# Reading a Nanobody Interface on an AraC Effector-Binding Domain, Edit by Edit

The target is a bacterial AraC effector-binding domain-containing protein, and the binder is a nanobody of 122 residues. Every structure and every effect on binding described here is computed by a prediction model; none has been measured at the bench.

Target sequence: MVQVALETVTPQVLAAVTDRVQIKDIPTAWEPALYQVKAFLAERTDLGGEGRQVFVYHHPTQRDQPMEIDFGIEVPKPFEPAGAVKCVSTPEGRVASATHIGSLKTLPQTHMAIHQWCAANGHGIGGFSWETYEWGDGPDPIKTEVRYLLR

Starting binder sequence: QVQLQESGGGLVQAGDSLRLSCTTSGSLRAFSKVGWFRQAPGEEREFGASITSRGKTNYADSVKGRFTISRDNAKNTVYLQMNSLKAEDTAVYYCAAALFPSSSSDDSFYYWGQGTQVTVSS

Here is the predicted structure of the unmutated complex.
């Protein structure tokens, strides 16, 4: 059972490649974007290499419009942009959050749970959501932290 | 688009050695882990060996002590040195790479080569 929580968050700096994609293309769009970020970070030891993968979704004003997505990796400090790789931040403020455990194929269920919780508790969604990925170790499942910025 | 290309396969006799190479078209340092998998006809693909960007190696029990994985970042190449080859080592060998460190099976490896055949005759 997915537990939705209200929390207040602060920004996290990301090295990211931003793309505008149709939702159906997200499963294939992430790879070329993240490769560019990883290649950049491989040459920037001052930015580490241990940050988590973070996808930031900028919600369009109409459902049929492409989604703007920052495909990113956490970094410890701001940096100068290089090529397609930019320095962006996750939103700050109040969020509805949930931890998704296991297969990414069921990740939409966690997103739906957050939307339903927000509606049931009178919260409006503020135009951003993001996913933070914690890859499993050995038998441990993948954990994905899902956050929706509230109005 | 990053490509992985294997080379060095062939036909050898039991007891011989063979070295496989896997060259990336992009920066090898972008991958947290590169590995070798193999698949005999009619069998599931199995893990052979991996090496992380920090140099940590991991081997399947079936090849431990006989195979050595290594990397050369300047040449964007990962090698698999295979010694004391046995008929059971006959398979197509695949190079694979992952952008993020994961200790689980081949489900973390997103990039795959086309494979190179190794045949060990007894």
């Amino acid at each position: 059972m997915v537990q939705v929580a209200l929390e207040t968050v602060t920004p996290q700096v990301l090295a990211a490649v931003t793309d505008r994609v149709q939702i159906k293309d997200i499963p294939t769009a992430w790879e070329p974007a993240l490769y560019q970020v990883k290649a950049f970070l491989a040459e920037r030891t001052d930015l580490g290499g241990e940050g988590r993968q973070v996808f930031v979704y900028h919600h369009p004003t109409q459902r049929d419009q492409p989604m703007e997505i920052d495909f990113g990796i956490e970094v410890p400090k701001p940096f100068e942009p290089a090529g397609a790789v930019k320095c962006v931040s996750t939103p700050e403020g109040r969020v509805a959050s949930a931890t998704h455990i296991g297969s990414l194929k069921t990740l939409p269920q966690t997103h739906m749970a957050i939307h339903q919780w927000c509606a049931a508790n009178g919260h409006g969604i503020g135009g951003f959501s993001w996913e933070t990925y914690e890859w499993g170790d050995g038998p441990d499942p993948i954990k994905t932290e899902v956050r929706y910025l509230l109005r | 688009q990053v490509q992985l290309q294997e080379s060095g396969g062939g036909l050898v006799q039991a007891g011989d050695s063979l070295r496989l190479s896997c060259t990336t078209s992009g920066s090898l340092r972008a991958f947290s882990k590169v590995g070798w998998f193999r698949q005999a006809p009619g069998e599931e693909r199995e893990f052979g060996a991996s090496i992380t960007s920090r140099g940590k190696t991991n081997y399947a029990d079936s090849v431990k002590g006989r195979f050595t994985i290594s990397r050369d970042n300047a040449k964007n190449t990962v090698y698999l040195q295979m010694n004391s080859l046995k008929a059971e080592d006959t398979a197509v060998y695949y190079c694979a790479a992952a952008l993020f460190p994961s200790s689980s099976s081949d489900d973390s490896f997103y990039y795959w080569g086309q494979g190179t055949q190794v045949t060990v005759s007894s």

Residues are numbered sequentially along each chain, not by an antibody scheme.

The site poses a mixed chemical problem. The target's helices offer greasy and aromatic surface (W30, L34, Y35, A39, A42) interleaved with charge (E31, K38, E43). Around them lie Q53 on a strand and E50, W135, D137 and I142 in loops. A binder has to cover the greasy parts while giving the charged and polar groups suitable partners.

In the starting model, CDR1 lies along the helices: R29 pairs with the target's E43, and A30 and F31 pack near Y35. In CDR2, R54 forms a salt bridge with E50. CDR3 supplies L99, F100, Y110 and Y111. Each trial below changes the template, meaning the best design so far.

## Trial 1: N58Y

N58 sits in CDR2 and has no steady contact with the target. The edit replaces a small polar side chain with a large aromatic one.

One would expect the N58Y variant to bind the target about as tightly as the template, which stays as it is. Y58 finds no steady contact either, so the added ring probably has nothing within reach to pack against.

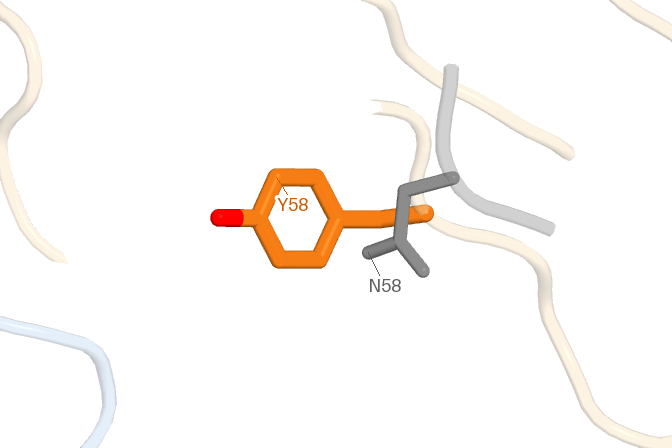
Close-up of N58Y, with the old side chain gray and the new one orange; no target residue is close enough to be drawn. Here and below, any dashes link polar atoms that lie close in one sampled model; only those that persist from model to model count as bonds in the text.

## Trial 2: F100W

F100, in CDR3, packs on the target's L34, Q53 and W135. Tryptophan keeps the aromatic character but is larger.

Scoring F100W suggests poorer predicted binding, and F100 is kept. The model gives W100 no trustworthy placement, so its contacts cannot be read. One inference is that the larger ring system fits poorly here.

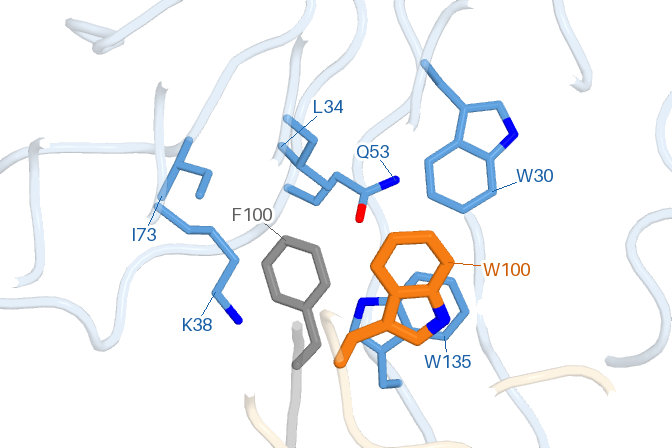
Close-up of F100W with the target's W30, L34, K38, Q53, I73 and W135.

## Trial 3: S32N

S32, in CDR1, hydrogen-bonds to the target's K38. Asparagine is also polar and uncharged, but bulkier.

For binding to the target, S32N is predicted to be harmful, and the template keeps S32. The model does not place N32 reliably. Asparagine can hydrogen-bond too, so lost polarity is an unlikely cause; its extra size may be the trouble.

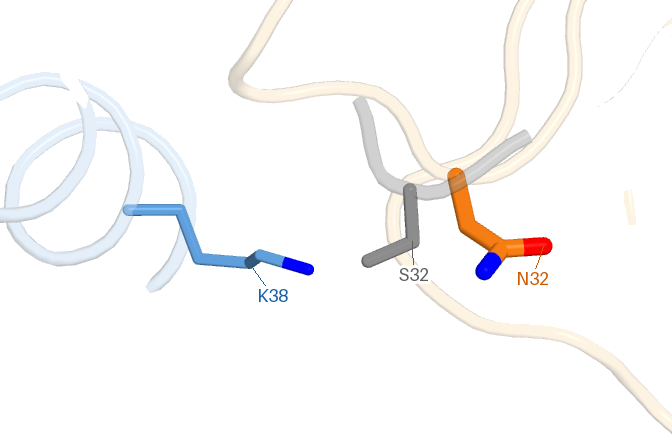
Close-up of S32N with the target's K38.

## Trial 4: S103K

S103, in CDR3, hydrogen-bonds through its side chain to the backbone of the target's G138. The edit puts a long, positively charged side chain there, with the acidic D137 next door in the target's sequence.

S103K appears inconsequential for predicted binding, and the template is unchanged. K103 makes no steady contact, not even with D137. The serine's hydrogen bond is gone at no visible cost, which suggests that it contributes little.

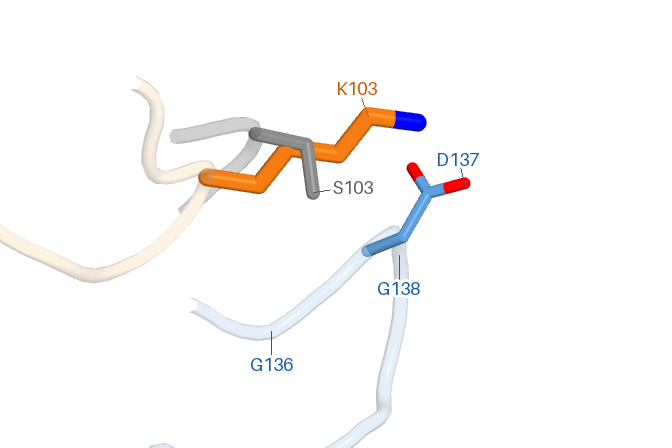
Close-up of S103K with the target's G136, D137 and G138.

## Trial 5: S32E

This edit returns to S32 and its hydrogen bond to the target's K38. Glutamate brings a negative charge to face the lysine's positive one, so on paper a salt bridge is possible.

S32E yields a binder that is predicted to grip the target less firmly than the template, so S32 stays. E32 has no dependable placement, and no salt bridge can be claimed. Like asparagine, glutamate is larger than serine, so a limit on size would fit both results.

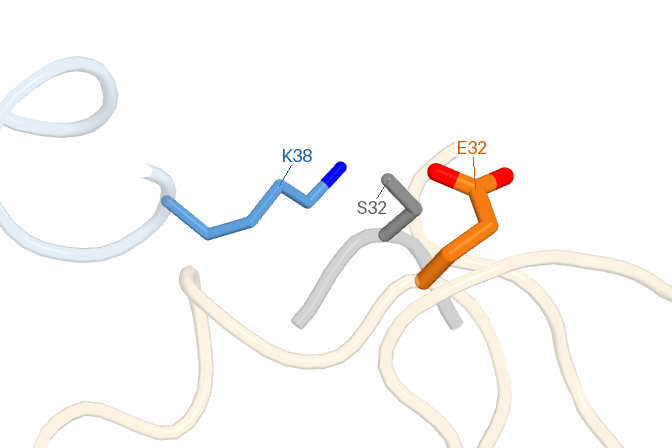
Close-up of S32E with the target's K38.

## Trial 6: Y110Q

Y110, near the end of CDR3, packs on the target's W30 and E31. Glutamine gives up the aromatic ring for a smaller, flexible, polar side chain.

The binder carrying Y110Q is predicted to outperform the template, and Q110 is carried forward. Q110 still packs on W30 and E31, so the ring was not needed to hold those contacts. Elsewhere, the binder's K56 in CDR2 now forms a salt bridge with the target's D137. That pairing of opposite charges may account for some of the gain, though why it accompanies this edit is unclear.

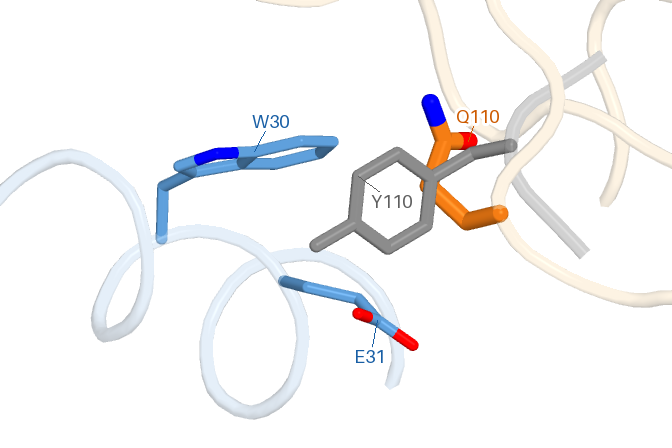
Close-up of Y110Q with the target's W30 and E31.

## Trial 7: L99I

In the new template, L99 of CDR3 packs on the target's W30, E31, L34, Y35 and K38, and its backbone hydrogen-bonds to K38. Isoleucine is equally greasy and the same size, but branches closer to the backbone.

One would expect the L99I variant to bind the target more tightly than the template, and I99 is carried forward. I99 keeps W30, L34, Y35 and K38 but loses E31 and the backbone hydrogen bond. Its neighbor F100 gains packing on the target's L104 and Y133, while Q110 lets go of E31. The improvement may come from the better-buried F100 rather than from I99 itself.

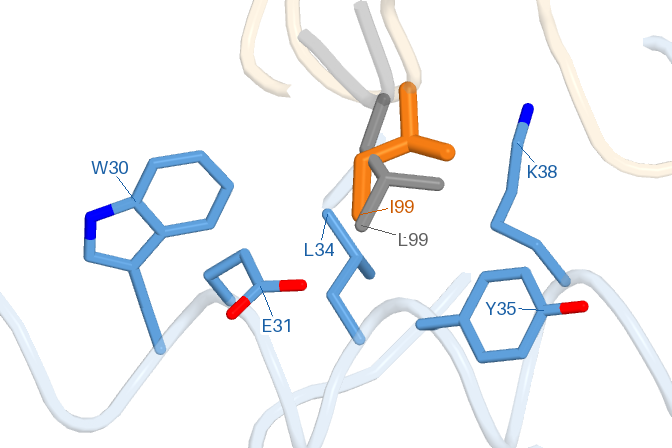
Close-up of L99I with the target's W30, E31, L34, Y35 and K38.

## Trial 8: S104W

The binder's S104, in CDR3, has no steady contact with the target. The edit swaps this small polar residue for the largest aromatic one.

Scoring S104W suggests much poorer predicted binding, and S104 stays. W104 does pack on the target's W30, and Q110 regains E31. In exchange, I99 loses K38, and F100 loses the target's L104 and Y133. The bulky newcomer probably disturbs its neighbors more than its own contact repays.

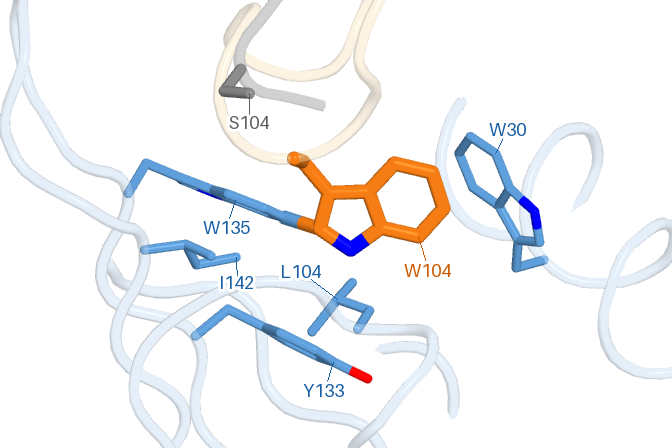
Close-up of S104W, the old binder laid onto the new pose, with the target's W30, L104, Y133, W135 and I142.

## Trial 9: R29I

R29, in CDR1, packs on the target's A42 and hydrogen-bonds to that residue's backbone. Isoleucine could still offer greasy contact, but it has neither charge nor a polar group in its side chain.

For binding to the target, R29I is predicted to be strongly harmful, so R29 remains. I29 has no reliable placement. The likely reason is that isoleucine cannot replace the arginine's hydrogen bond.

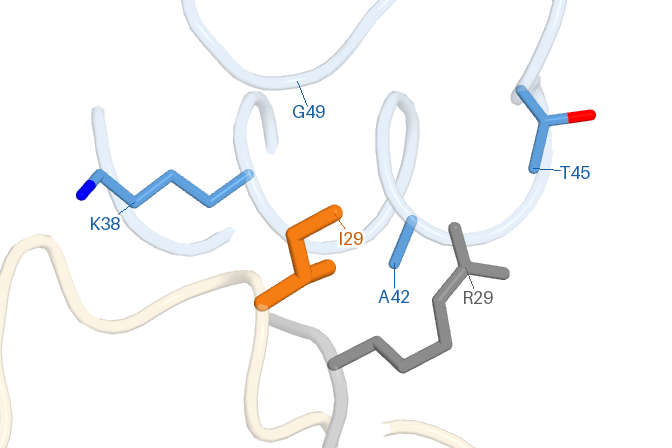
Close-up of R29I with the target's K38, A42, T45 and G49.

## Trial 10: P101F

P101, in CDR3, packs on the target's W135. Phenylalanine is larger and aromatic, and it lacks proline's stiffening effect on the backbone.

P101F appears severely detrimental to predicted binding, and P101 is kept. With F101 not confidently placed, the contacts do not show why. The loop may depend on proline's compactness or rigidity.

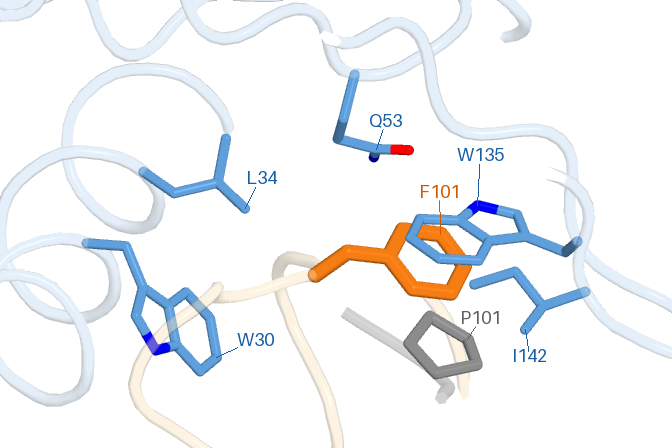
Close-up of P101F, the variant laid onto the earlier design's pose, with the target's W30, L34, Q53, W135 and I142.

## Trial 11: S104I

The binder's S104 still touches nothing steadily. This edit tests a greasy side chain smaller than tryptophan.

S104I yields a binder that is predicted to grip the target far less firmly than the template, which stays put. I104 makes no steady contact of its own, while I99 loses K38 and F100 loses the target's L104. As with tryptophan, added greasy bulk seems to cost more than it returns.

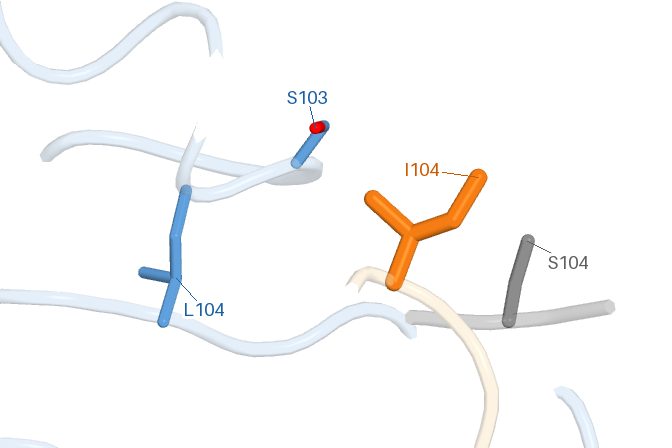
Close-up of S104I, the old binder laid onto the new pose, with the target's S103 and L104.

## Trial 12: S104P

The same serine is now replaced by proline, which is compact but restricts the backbone and removes the polar hydroxyl.

The binder carrying S104P is predicted to underperform the template, so S104 stays again. P104 makes only marginal contact with the target's L104. Q110 regains E31, but I99 loses K38 and R29 loses its hydrogen bond to the backbone of A42. That lost bond is a plausible part of the cost.

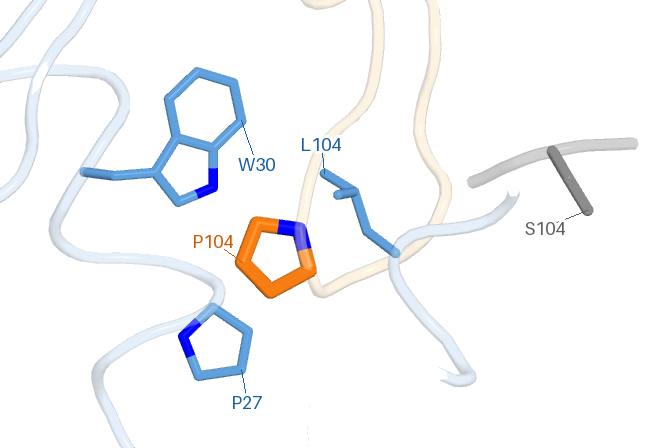
Close-up of S104P, the old binder laid onto the new pose, with the target's P27, W30 and L104.

## Trial 13: F100N

In the current template, F100 packs on the target's W30, L34, Q53, L104 and Y133. Asparagine is smaller and polar, so the edit gives up much greasy surface.

One would expect the F100N variant to bind the target more tightly than the template, and N100 is carried forward. N100 packs on W30 and W135 and hydrogen-bonds to Q53. Q110 regains E31, while I99 loses K38. A likely reason is that the amide satisfies the polar Q53, which phenylalanine's side chain cannot do.

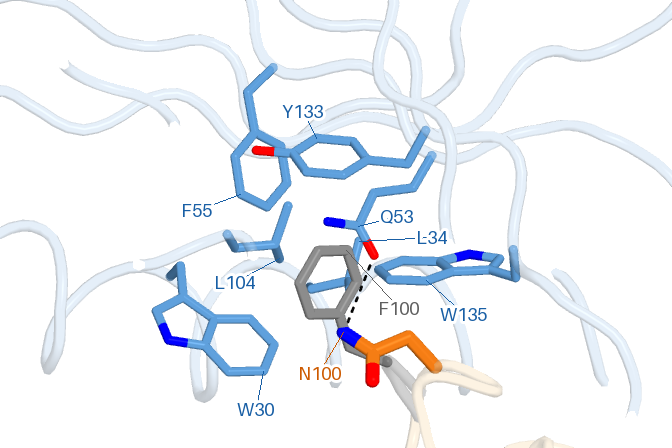
Close-up of F100N with the target's W30, L34, Q53, F55, L104, Y133 and W135.

## Trial 14: S103G

In this template, S103 makes only a marginal contact with the target's I142. Glycine removes the side chain altogether.

Scoring S103G suggests unchanged predicted binding, and the template keeps S103. G103 has no steady contact, and so little was there to lose that the result is unsurprising.

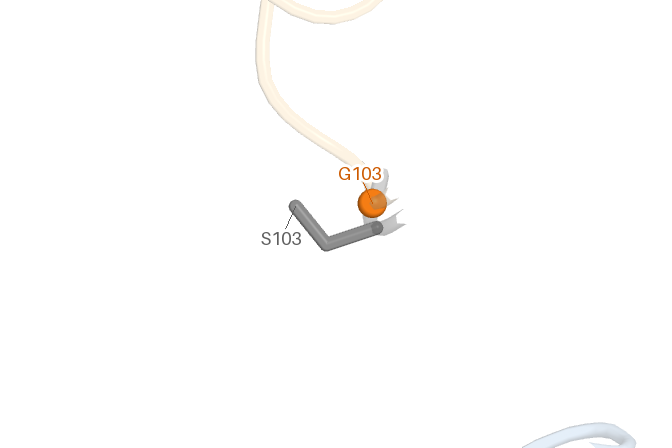
Close-up of S103G; no target residue is close enough to be drawn.

## Trial 15: A30V

A30, in CDR1, packs on the target's K38. Valine is slightly larger and greasier.

For binding to the target, A30V is predicted to be harmful, and A30 stays. Yet V30 packs on Y35 and A39 as well as K38. The contacts do not explain the loss; they show only that wider packing need not mean a better prediction.

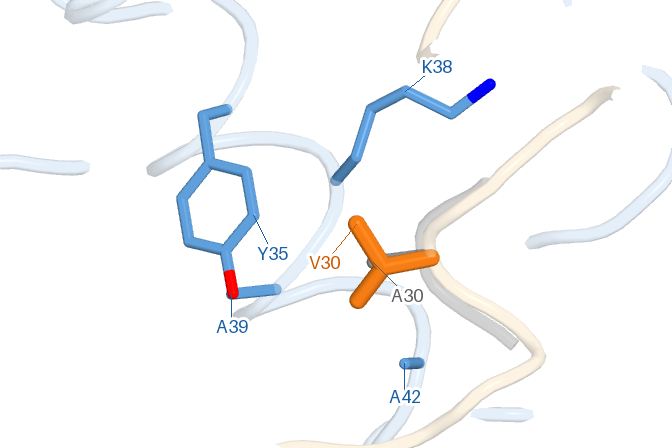
Close-up of A30V with the target's Y35, K38, A39 and A42.

## Trial 16: S104W

Tryptophan returns to position 104, now with N100 rather than F100 beside it in CDR3. S104 still has no steady contact.

S104W appears detrimental to predicted binding in this setting too, and S104 is retained. W104 makes no steady contact this time, and the binder's S102 loses its packing on the target's W135. Bulk at 104 again seems to unsettle the loop around it.

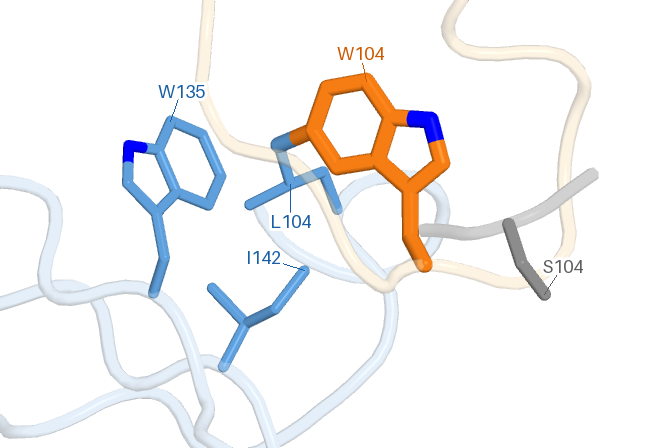
Close-up of S104W, the old binder laid onto the new pose, with the target's L104, W135 and I142.

## The resulting design

The best design carries Y110Q, L99I and F100N, and is predicted to bind far better than the starting binder. Confidence in its modelled interface is moderate.

Final binder sequence: QVQLQESGGGLVQAGDSLRLSCTTSGSLRAFSKVGWFRQAPGEEREFGASITSRGKTNYADSVKGRFTISRDNAKNTVYLQMNSLKAEDTAVYYCAAAINPSSSSDDSFQYWGQGTQVTVSS

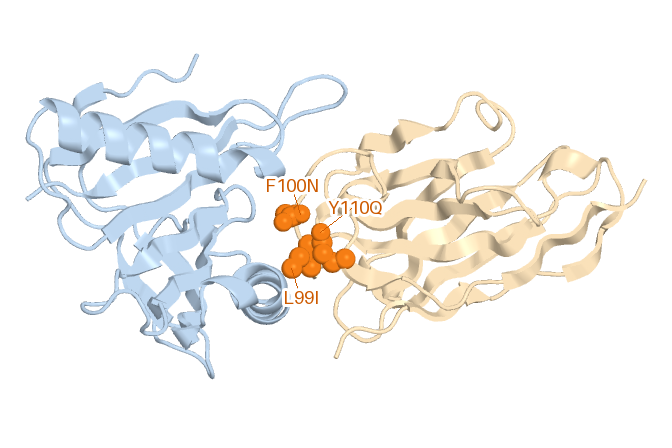
The whole final complex, with the target pale blue, the binder pale orange and the side chains that differ from the start shown as orange spheres.

## What this target wants from a binder

The predictions favor a CDR1 that is small where it meets the helix and charged at its edge. Position 32 wants serine, which reaches K38; asparagine and glutamate both do worse. Position 30 favors alanine over valine, for reasons the contacts leave open. Position 29 wants arginine, which bonds to the backbone of A42 and, in the final model, also pairs with E43.

In CDR2, positive charge suits the target's acidic loop residues: R54 pairs with E50, and K56 with D137. Neither position is tested by an edit, so this rests on the modelled contacts alone. Position 58 appears indifferent.

CDR3 carries the center of the interface. Position 99 wants a greasy side chain against W30, L34 and Y35, with isoleucine favored over leucine. Position 100 favors asparagine, which bonds to Q53, over phenylalanine, while tryptophan fares worse than phenylalanine. Position 110 favors glutamine over tyrosine beside W30 and E31. Position 101 should stay proline, next to W135.

Position 103 tolerates both lysine and glycine. Position 104 does not share that freedom: tryptophan, isoleucine and proline are all predicted to weaken binding, although serine touches nothing steadily there. The advice the predictions favor is to match the polar and charged groups, keep greasy contact where it already fits, and avoid adding bulk at positions 32, 101 and 104 merely to gain surface.